# Fitting a minibinder to a DUF6314 domain

The surface this binder covers is made mostly of β-strands, with aromatic and aliphatic side chains set among charged ones and loops around the margins. It belongs to a DUF6314 domain-containing protein from Rhodobacterales.

Target sequence: MPDLEEFVGDWTLTREIRDAYAGQNARFDGRACFSPGDGGLMYVERGVLCLPGQAPMTAERQYLWRQGPGGVEVFFNDGRFFHAIGPGDRPEAMHDCAPDRYHVRYDFAQWPRWTSVWQVSGPRKDYVMRSDFAPAG

Starting 65-residue minibinder: MSDDEVRLSADPVVESLGSVLASFFGDGLRVRAPNATPEERANLREAVRRLKRDDPHAQIYLEED

Co-folded model of the target and the binder:
Amino acid sequence: MPDLEEFVGDWTLTREIRDAYAGQNARFDGRACFSPGDGGLMYVERGVLCLPGQAPMTAERQYLWRQGPGGVEVFFNDGRFFHAIGPGDRPEAMHDCAPDRYHVRYDFAQWPRWTSVWQVSGPRKDYVMRSDFAPAG
Amino acid sequence: MSDDEVRLSADPVVESLGSVLASFFGDGLRVRAPNATPEERANLREAVRRLKRDDPHAQIYLEED
Repeated sequence: MPDLEEFVGDWTLTREIRDAYAGQNARFDGRACFSPGDGGLMYVERGVLCLPGQAPMTAERQYLWRQGPGGVEVFFNDGRFFHAIGPGDRPEAMHDCAPDRYHVRYDFAQWPRWTSVWQVSGPRKDYVMRSDFAPAG
Repeated sequence: MSDDEVRLSADPVVESLGSVLASFFGDGLRVRAPNATPEERANLREAVRRLKRDDPHAQIYLEED
């Protein structure tokens, strides 16, 4: 995993959502930005979300990334802990929100291009979300 | 197509919107749909309402434009 400061700046972001429960796919195309703040990096992503049969939507969300003792810690915008990203090129993490289970796999082996893959399962959830990041410039 | 068929189509659409929005892990998610038809906007409002009902940590907002 890169040092936290190596994420600073702008990224292109493409995301594919394969939803087996709903039987459909969605795409998201946009940008992400990491900037210093709150004792770490403020993460903001914004882009266009496209689903079949719907007008395109714009969507924006935020996280906080901080260096912690077990790795880089990711927090929701309201300060609740989300997950931690451990060392190595392909760290994995879990986030439990019963009855649903969320598993993420990061891949930094092709830095500065990197990916995240979330696998989510539950009584009414069954999807895989892949996000691809590249330097925007 | 009958009104009943249209209403049944809208319900599956609401579920599909909800699933996709949930995949963003709905904290601080702000959504705008300026080109949505009134029906599409109503479906989106209902999807957001259901997510907030089912997940008290969901911070998902549909912004009116």

All structures and binding changes here are computed predictions, not experimental observations. Each candidate adds mutations to the best binder so far, called the reference, and is compared with it.

## Candidate 1: L29M/D54M

Problem: Does L29M/D54M favour or disfavour binding?

Solution: It is predicted to disfavour binding. In the reference, binder Leu29 grazes target Ala59, Glu60 and Arg61, while binder Asp54 forms a salt bridge with target Arg124. Methionine cannot keep that charge pair, which may contribute, but the candidate has no reliable modelled position. The starting design remains the reference.

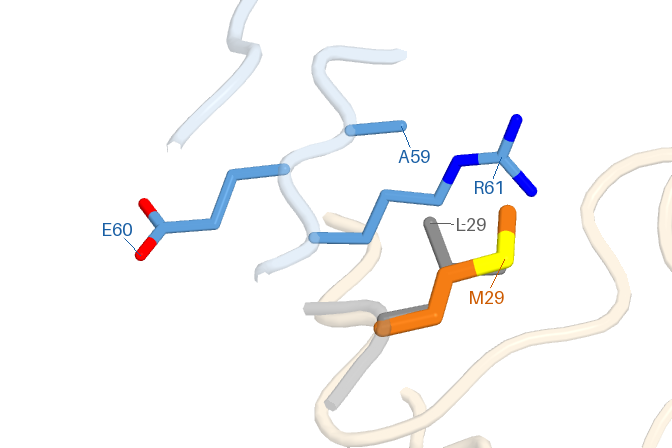
L29M beside target Ala59, Glu60 and Arg61, with the old side chain gray, the new one orange and target residues blue. In every panel, a dashed line is a polar contact in that particular model; the text follows the consensus of the predictions, so the two can differ.

## Candidate 2: G28S/R30N/E40L

Problem: Is binding impaired by G28S/R30N/E40L?

Solution: Yes, predicted binding is impaired. Binder Arg30 pairs backbones with target Glu60, something asparagine could also do. Binder Glu40, however, hydrogen-bonds to the backbone of target Ala55, which leucine's side chain cannot, and replacing Gly28 may restrict the binder's loop. With the new placement uncertain, neither cause is established. The reference stays.

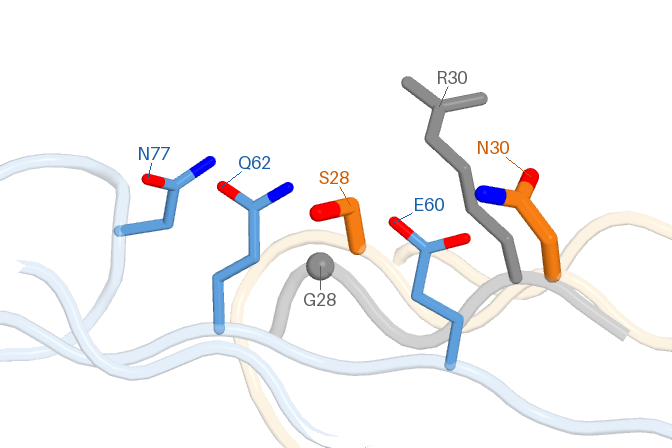
R30N and G28S near target Glu60, Gln62 and Asn77.

## Candidate 3: L17V/L21R/G28Y

Problem: Would L17V/L21R/G28Y make a stronger or weaker binder?

Solution: Weaker, by prediction. Binder Leu17 rests against target Gln54, Leu21 brushes target Leu49, and Gly28 skims target residues 60–62. A charge beside a nonpolar surface or a bulky ring in the loop could be unwelcome, though no dependable complex emerges to show it. The mutations are dropped.

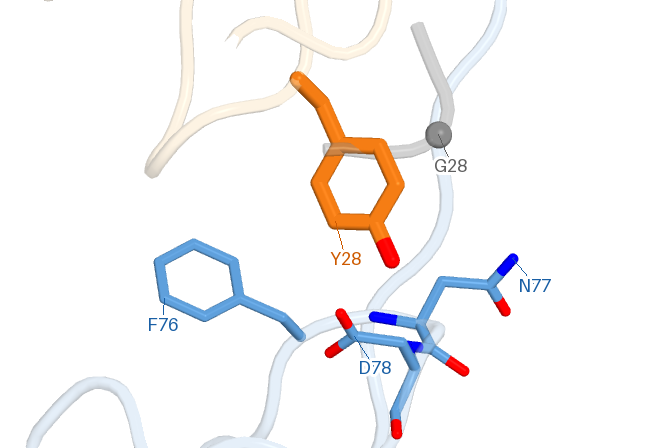
G28Y laid onto the reference's pose, near target Phe76, Asn77 and Asp78.

## Candidate 4: L17Y/F24A/R32V

Problem: Judge L17Y/F24A/R32V: does binding drop?

Solution: Yes, computed binding drops. In the reference, the binder's loop residue Phe24 nestles among target Ile17, Phe28, Leu49 and Arg61. Alanine would leave much of that space empty. This is a plausible cause, but the binder's first helix and first strand also change, and the new arrangement is unresolved. The reference stands.

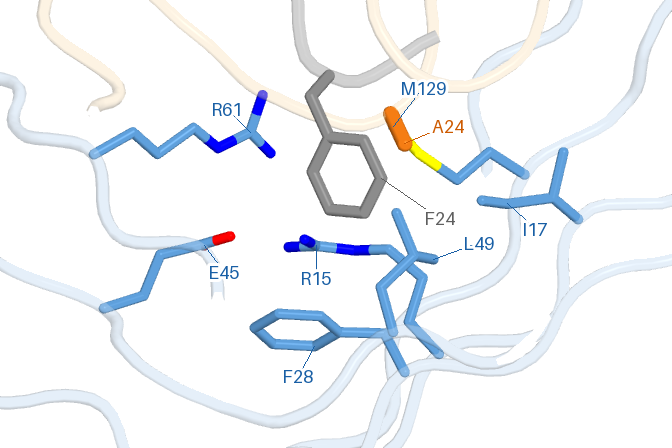
F24A overlaid on the reference's pose, among target Ile17, Phe28, Leu49 and Arg61.

## Candidate 5: L29W/R30A

Problem: Would you expect L29W/R30A to help the binder engage the target?

Solution: No, it is expected to hinder engagement. Both positions lie in the binder strand that pairs with the target at Glu60. Tryptophan may crowd this junction, and alanine is a poor strand former, but the candidate cannot be placed well enough to tell. Neither mutation is kept.

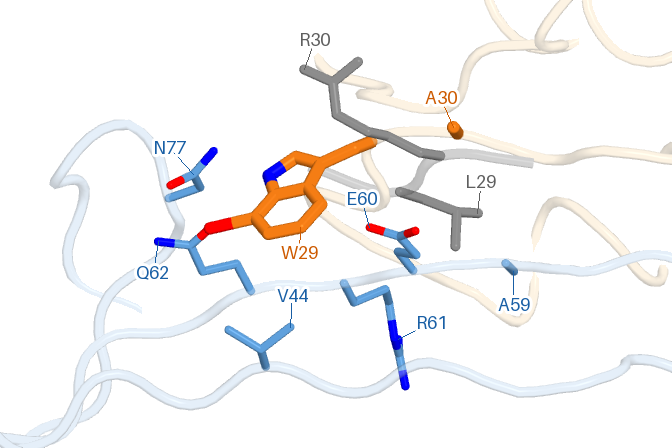
L29W and R30A alongside target Ala59, Glu60, Arg61 and Gln62.

## Candidate 6: F24R/L29Y

Problem: Is F24R/L29Y expected to enhance or reduce affinity?

Solution: It is expected to reduce affinity greatly. Arginine replaces the binder's Phe24 ring with a positive charge at a largely hydrophobic site beside target Arg61. Lost packing and repulsion are reasonable inferences, although binder Tyr29 may contribute and the bound geometry is uncertain. The reference is unchanged.

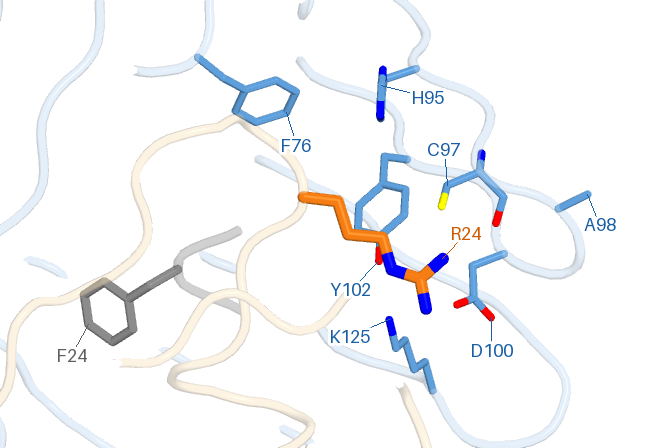
F24R superimposed on the reference's pose, with target Phe76, His95, Asp100 and Tyr102.

## Candidate 7: L29Y/E40D

Problem: Is binding favoured or disfavoured by L29Y/E40D?

Solution: Disfavoured, according to the prediction. Aspartate keeps the charge of binder Glu40, in the second helix, but may be too short to reach the backbone of target Ala55. Tyrosine also enlarges binder position 29. No trustworthy structure separates these effects, and both mutations are discarded.

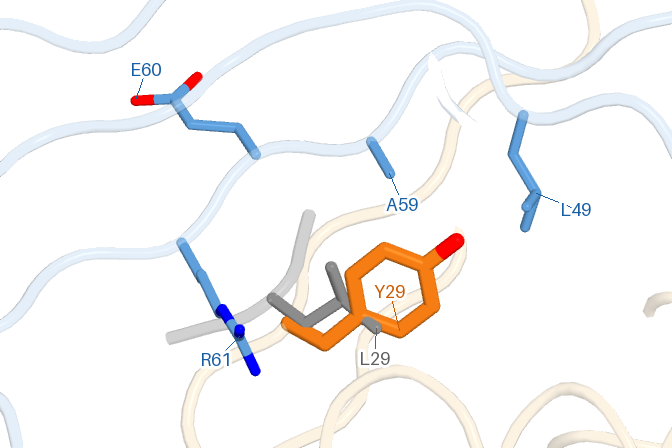
L29Y near target Leu49, Ala59, Glu60 and Arg61.

## Candidate 8: L29I/E40L

Problem: Does L29I/E40L impair binding?

Solution: Yes, modelled binding is impaired. Isoleucine is a conservative change in the binder's strand, so suspicion falls on losing the hydrogen bond from binder Glu40 to target Ala55. That remains an inference, since the candidate's position is unsettled. The reference stays.

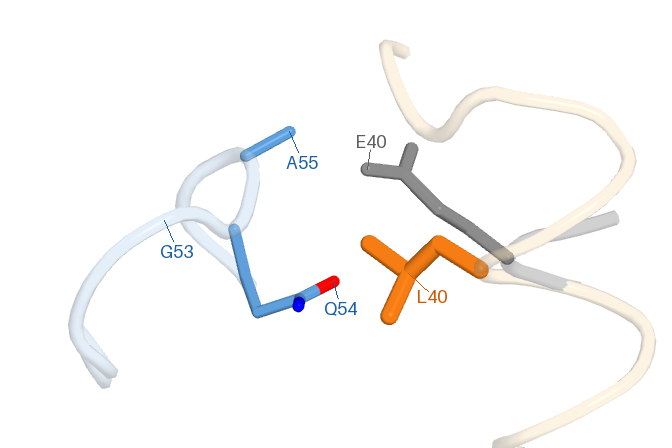
E40L beside target Gly53, Gln54 and Ala55.

## Candidate 9: V20F/F25Y

Problem: If V20F/F25Y were made, would you call the binder stronger or weaker?

Solution: Weaker, as modelled. In the binder's first helix, Phe20 keeps valine's contacts with target Ala26 and Leu51 but trades target Leu49 for Ile17. In the binder's loop, Tyr25 retains target Phe82 and Tyr102, exchanges Trp118 for Phe76 and His95, and hydrogen-bonds through its backbone to Arg61 and Tyr63. These contacts do not readily explain the decline. The starting design is still the reference.

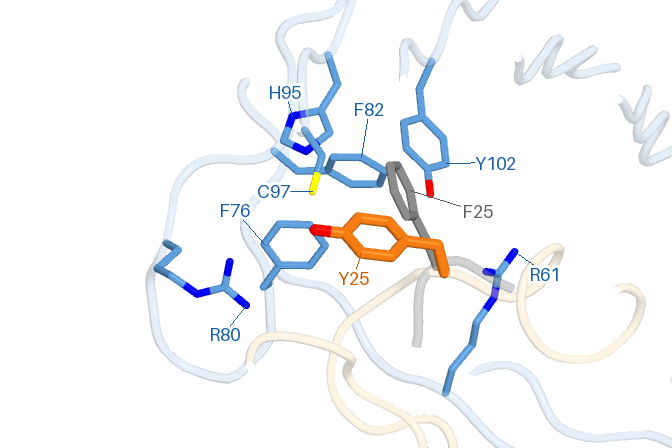
F25Y among target Phe76, Phe82, His95 and Tyr102.

## Candidate 10: G28A/E40I

Problem: Judge G28A/E40I: does binding fall?

Solution: Yes, it is predicted to fall. Alanine limits the backbone freedom of binder Gly28, and isoleucine cannot reproduce binder Glu40's hydrogen bond to target Ala55. Either could matter, but the complex is too uncertain to say. Neither is carried forward.

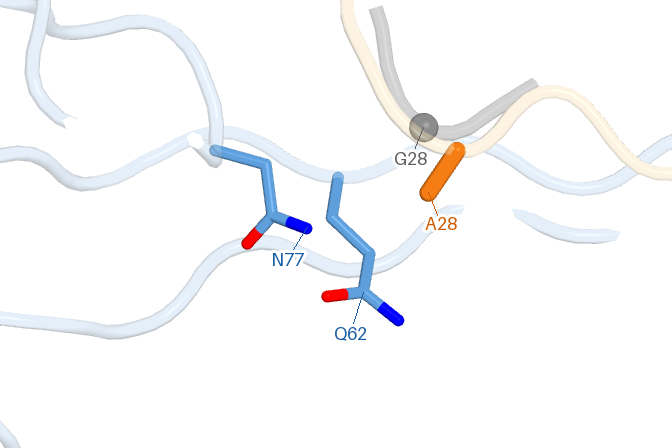
G28A near target Gln62 and Asn77.

## Candidate 11: V13A/D27S/K52L

Problem: Should V13A/D27S/K52L help the binder engage its target?

Solution: Yes, it is predicted to help. The binder's loop residue Asp27 bonds to the backbone of target Asn77 and forms a salt bridge with Arg80, but sits near the target's negatively charged Asp78. Serine instead lies against target Arg61, Tyr63 and Phe76 and pairs backbones with Gln62, while binder Gln59 gains a hydrogen bond to target Asp78. Relieved repulsion and extended backbone pairing may outweigh the lost bonds.

Binder Ala13 and Leu52 make no lasting target contact, though their contribution cannot be excluded, and binder Val20 loses target Leu51. This candidate becomes the reference.

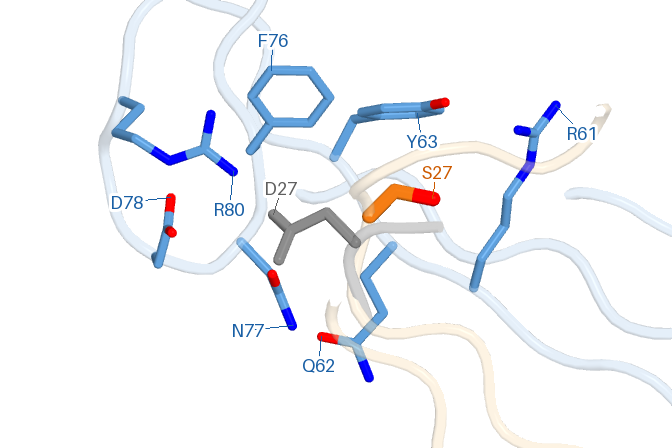
D27S with target Gln62, Tyr63, Phe76, Asp78 and Arg80.

## Candidate 12: P12A/F25Y

Problem: Is P12A/F25Y expected to be affinity-enhancing or affinity-reducing?

Solution: It is expected to be enhancing. Binder Phe25 sits among target Phe76, Phe82, Tyr102 and Trp118. Tyrosine gives up Trp118 but touches and hydrogen-bonds to target His95, suggesting that a ring with a polar tip suits this pocket. Binder position 12 stays off the interface, although removing proline may steady the helix. Binder Val20 regains target Leu51, and binder Glu40 loses its bond to target Ala55.

F25Y also appears in candidate 9, so its partner mutation or the background seems to matter. Both mutations join the reference.

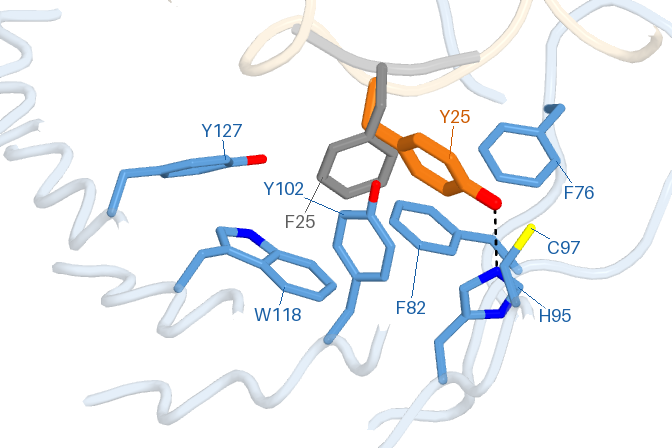
F25Y surrounded by target Phe76, Phe82, His95, Tyr102 and Trp118.

## Candidate 13: L17I/S23A

Problem: Is binding impaired by L17I/S23A?

Solution: Not at all; predicted binding is enhanced. Both mutations lie in the binder's first helix, where position 17 still meets target Gln54. Binder Ala23 keeps serine's contact with target Tyr127 and adds target Ile17, plausibly because a methyl group suits that nonpolar patch. Binder Phe24 exchanges target Ala59 for target Ile17, and binder Glu15 gains a salt bridge with target Arg124. The pair shares the credit and enters the reference.

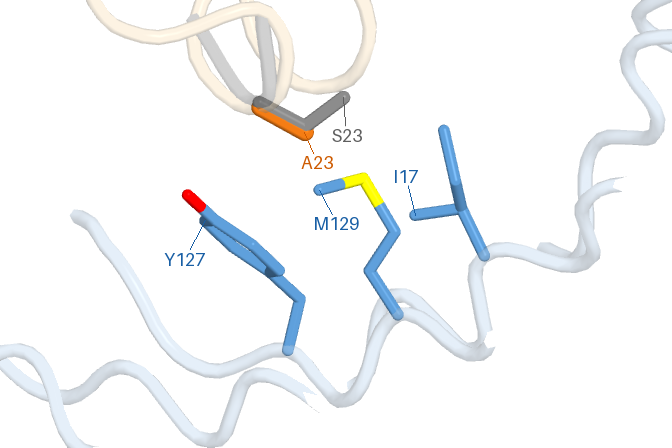
S23A beside target Ile17, Tyr127 and Met129.

## Candidate 14: V20I/F24Y

Problem: Would V20I/F24Y give a stronger or weaker binder?

Solution: The prediction is weaker. Binder Ile20 keeps valine's contacts and adds target Ile17, Asp19 and Gln24. Binder Tyr24 hydrogen-bonds to target Arg15 but loses target Phe28 and Leu49, perhaps a poor exchange for hydrophobic packing. Binder Tyr25 also loses its backbone bond to target Tyr63, and binder Arg32 approaches the like-charged target Arg46. Candidate 13 remains the reference.

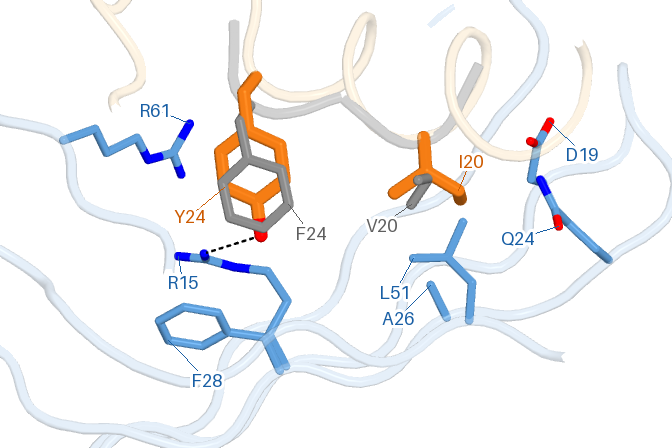
V20I and F24Y with target Arg15, Asp19, Ala26, Phe28 and Arg61.

## Candidate 15: E15D/A23I/Y25W

Problem: Judge E15D/A23I/Y25W: does binding drop?

Solution: Yes, predicted binding drops sharply. The binder's shorter Asp15 loses the salt bridge to target Arg124, which pairs with binder Asp54 instead. Binder Trp25 touches target Phe76 and Cys97 but gives up Phe82, Tyr102 and the bonds to His95 and Tyr63. Binder Ile23 adds target Met129, while neighbouring Phe24 loses target Phe28. The larger side chains may unseat the loop, though no mutation is tested alone. None is kept.

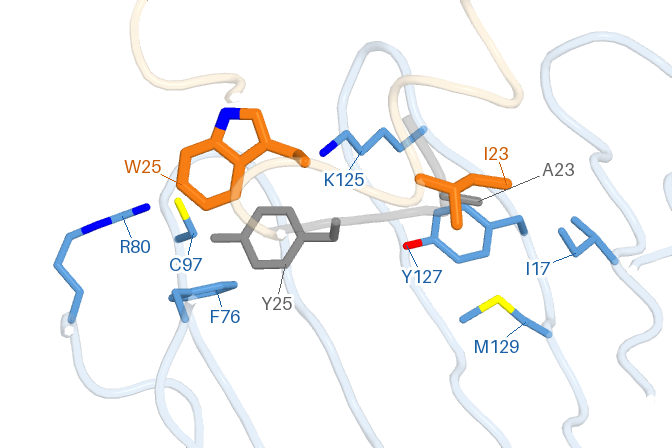
Y25W and A23I near target Ile17, Phe76, Cys97, Tyr127 and Met129.

## Candidate 16: Y25V/L29F

Problem: Does Y25V/L29F help or hinder engagement?

Solution: It is expected to hinder engagement. Binder Val25 holds none of tyrosine's contacts, probably being too short to reach into the aromatic pocket. Binder Phe29 settles against target Ala59, which leucine only grazes, but this apparently cannot compensate. Binder Ala23 also loses target Ile17. The reference stays.

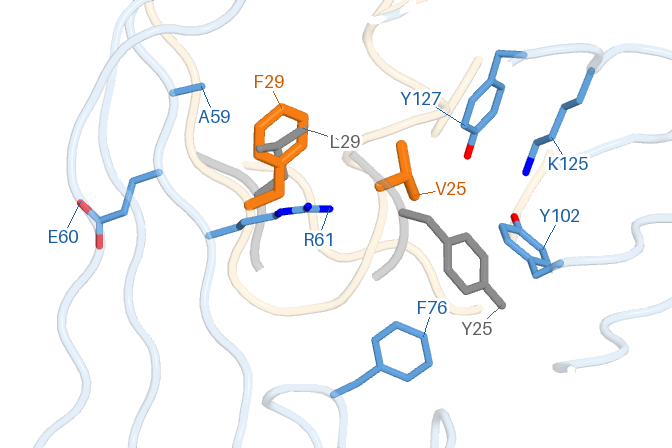
Y25V and L29F with target Ala59, Arg61, Phe76 and Tyr102.

## The final design

Candidate 13 is the overall best, carrying P12A/V13A/L17I/S23A/F25Y/D27S/K52L. It is predicted to bind far better than the starting design, and its interface is modelled with confidence.

Final sequence: MSDDEVRLSADAAVESIGSVLAAFYGSGLRVRAPNATPEERANLREAVRRLLRDDPHAQIYLEED

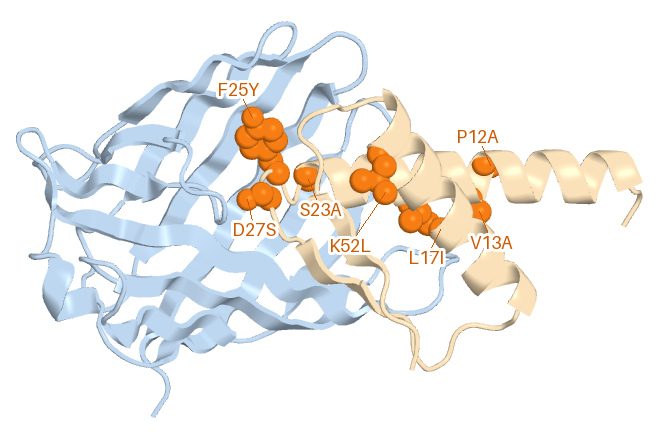
The whole final complex, with the target pale blue, the binder pale orange and side chains that differ from the start as orange spheres.

## What this target wants from a binder

The predictions favour adjacent aromatic residues in the binder's loop: Phe24 against target Ile17, Phe28, Leu49 and Arg61, and Tyr25 among target Phe76, Phe82 and Tyr102, with a hydrogen bond to His95. Nearby, they favour a small, neutral serine over aspartate at binder position 27.

On the binder's first helix, the favoured pattern is compact nonpolar side chains at Val20 and Ala23, with Ile17 against target Gln54. Binder Glu15, Ser16 and Ser19 supply polar links to target Arg124, Gln24 and Asp19, respectively. Binder Arg30 and Arg32 pair backbones with target Glu60 and Thr58, while binder Val31 and Leu44 cover target Met57.

The predictions argue against replacing binder Phe24, putting valine or tryptophan at position 25, or enlarging positions 20 and 23. Every candidate that alters binder Gly28, Leu29 or Glu40 also fares worse. Because the mutations always come in groups, these preferences are inferences from combinations.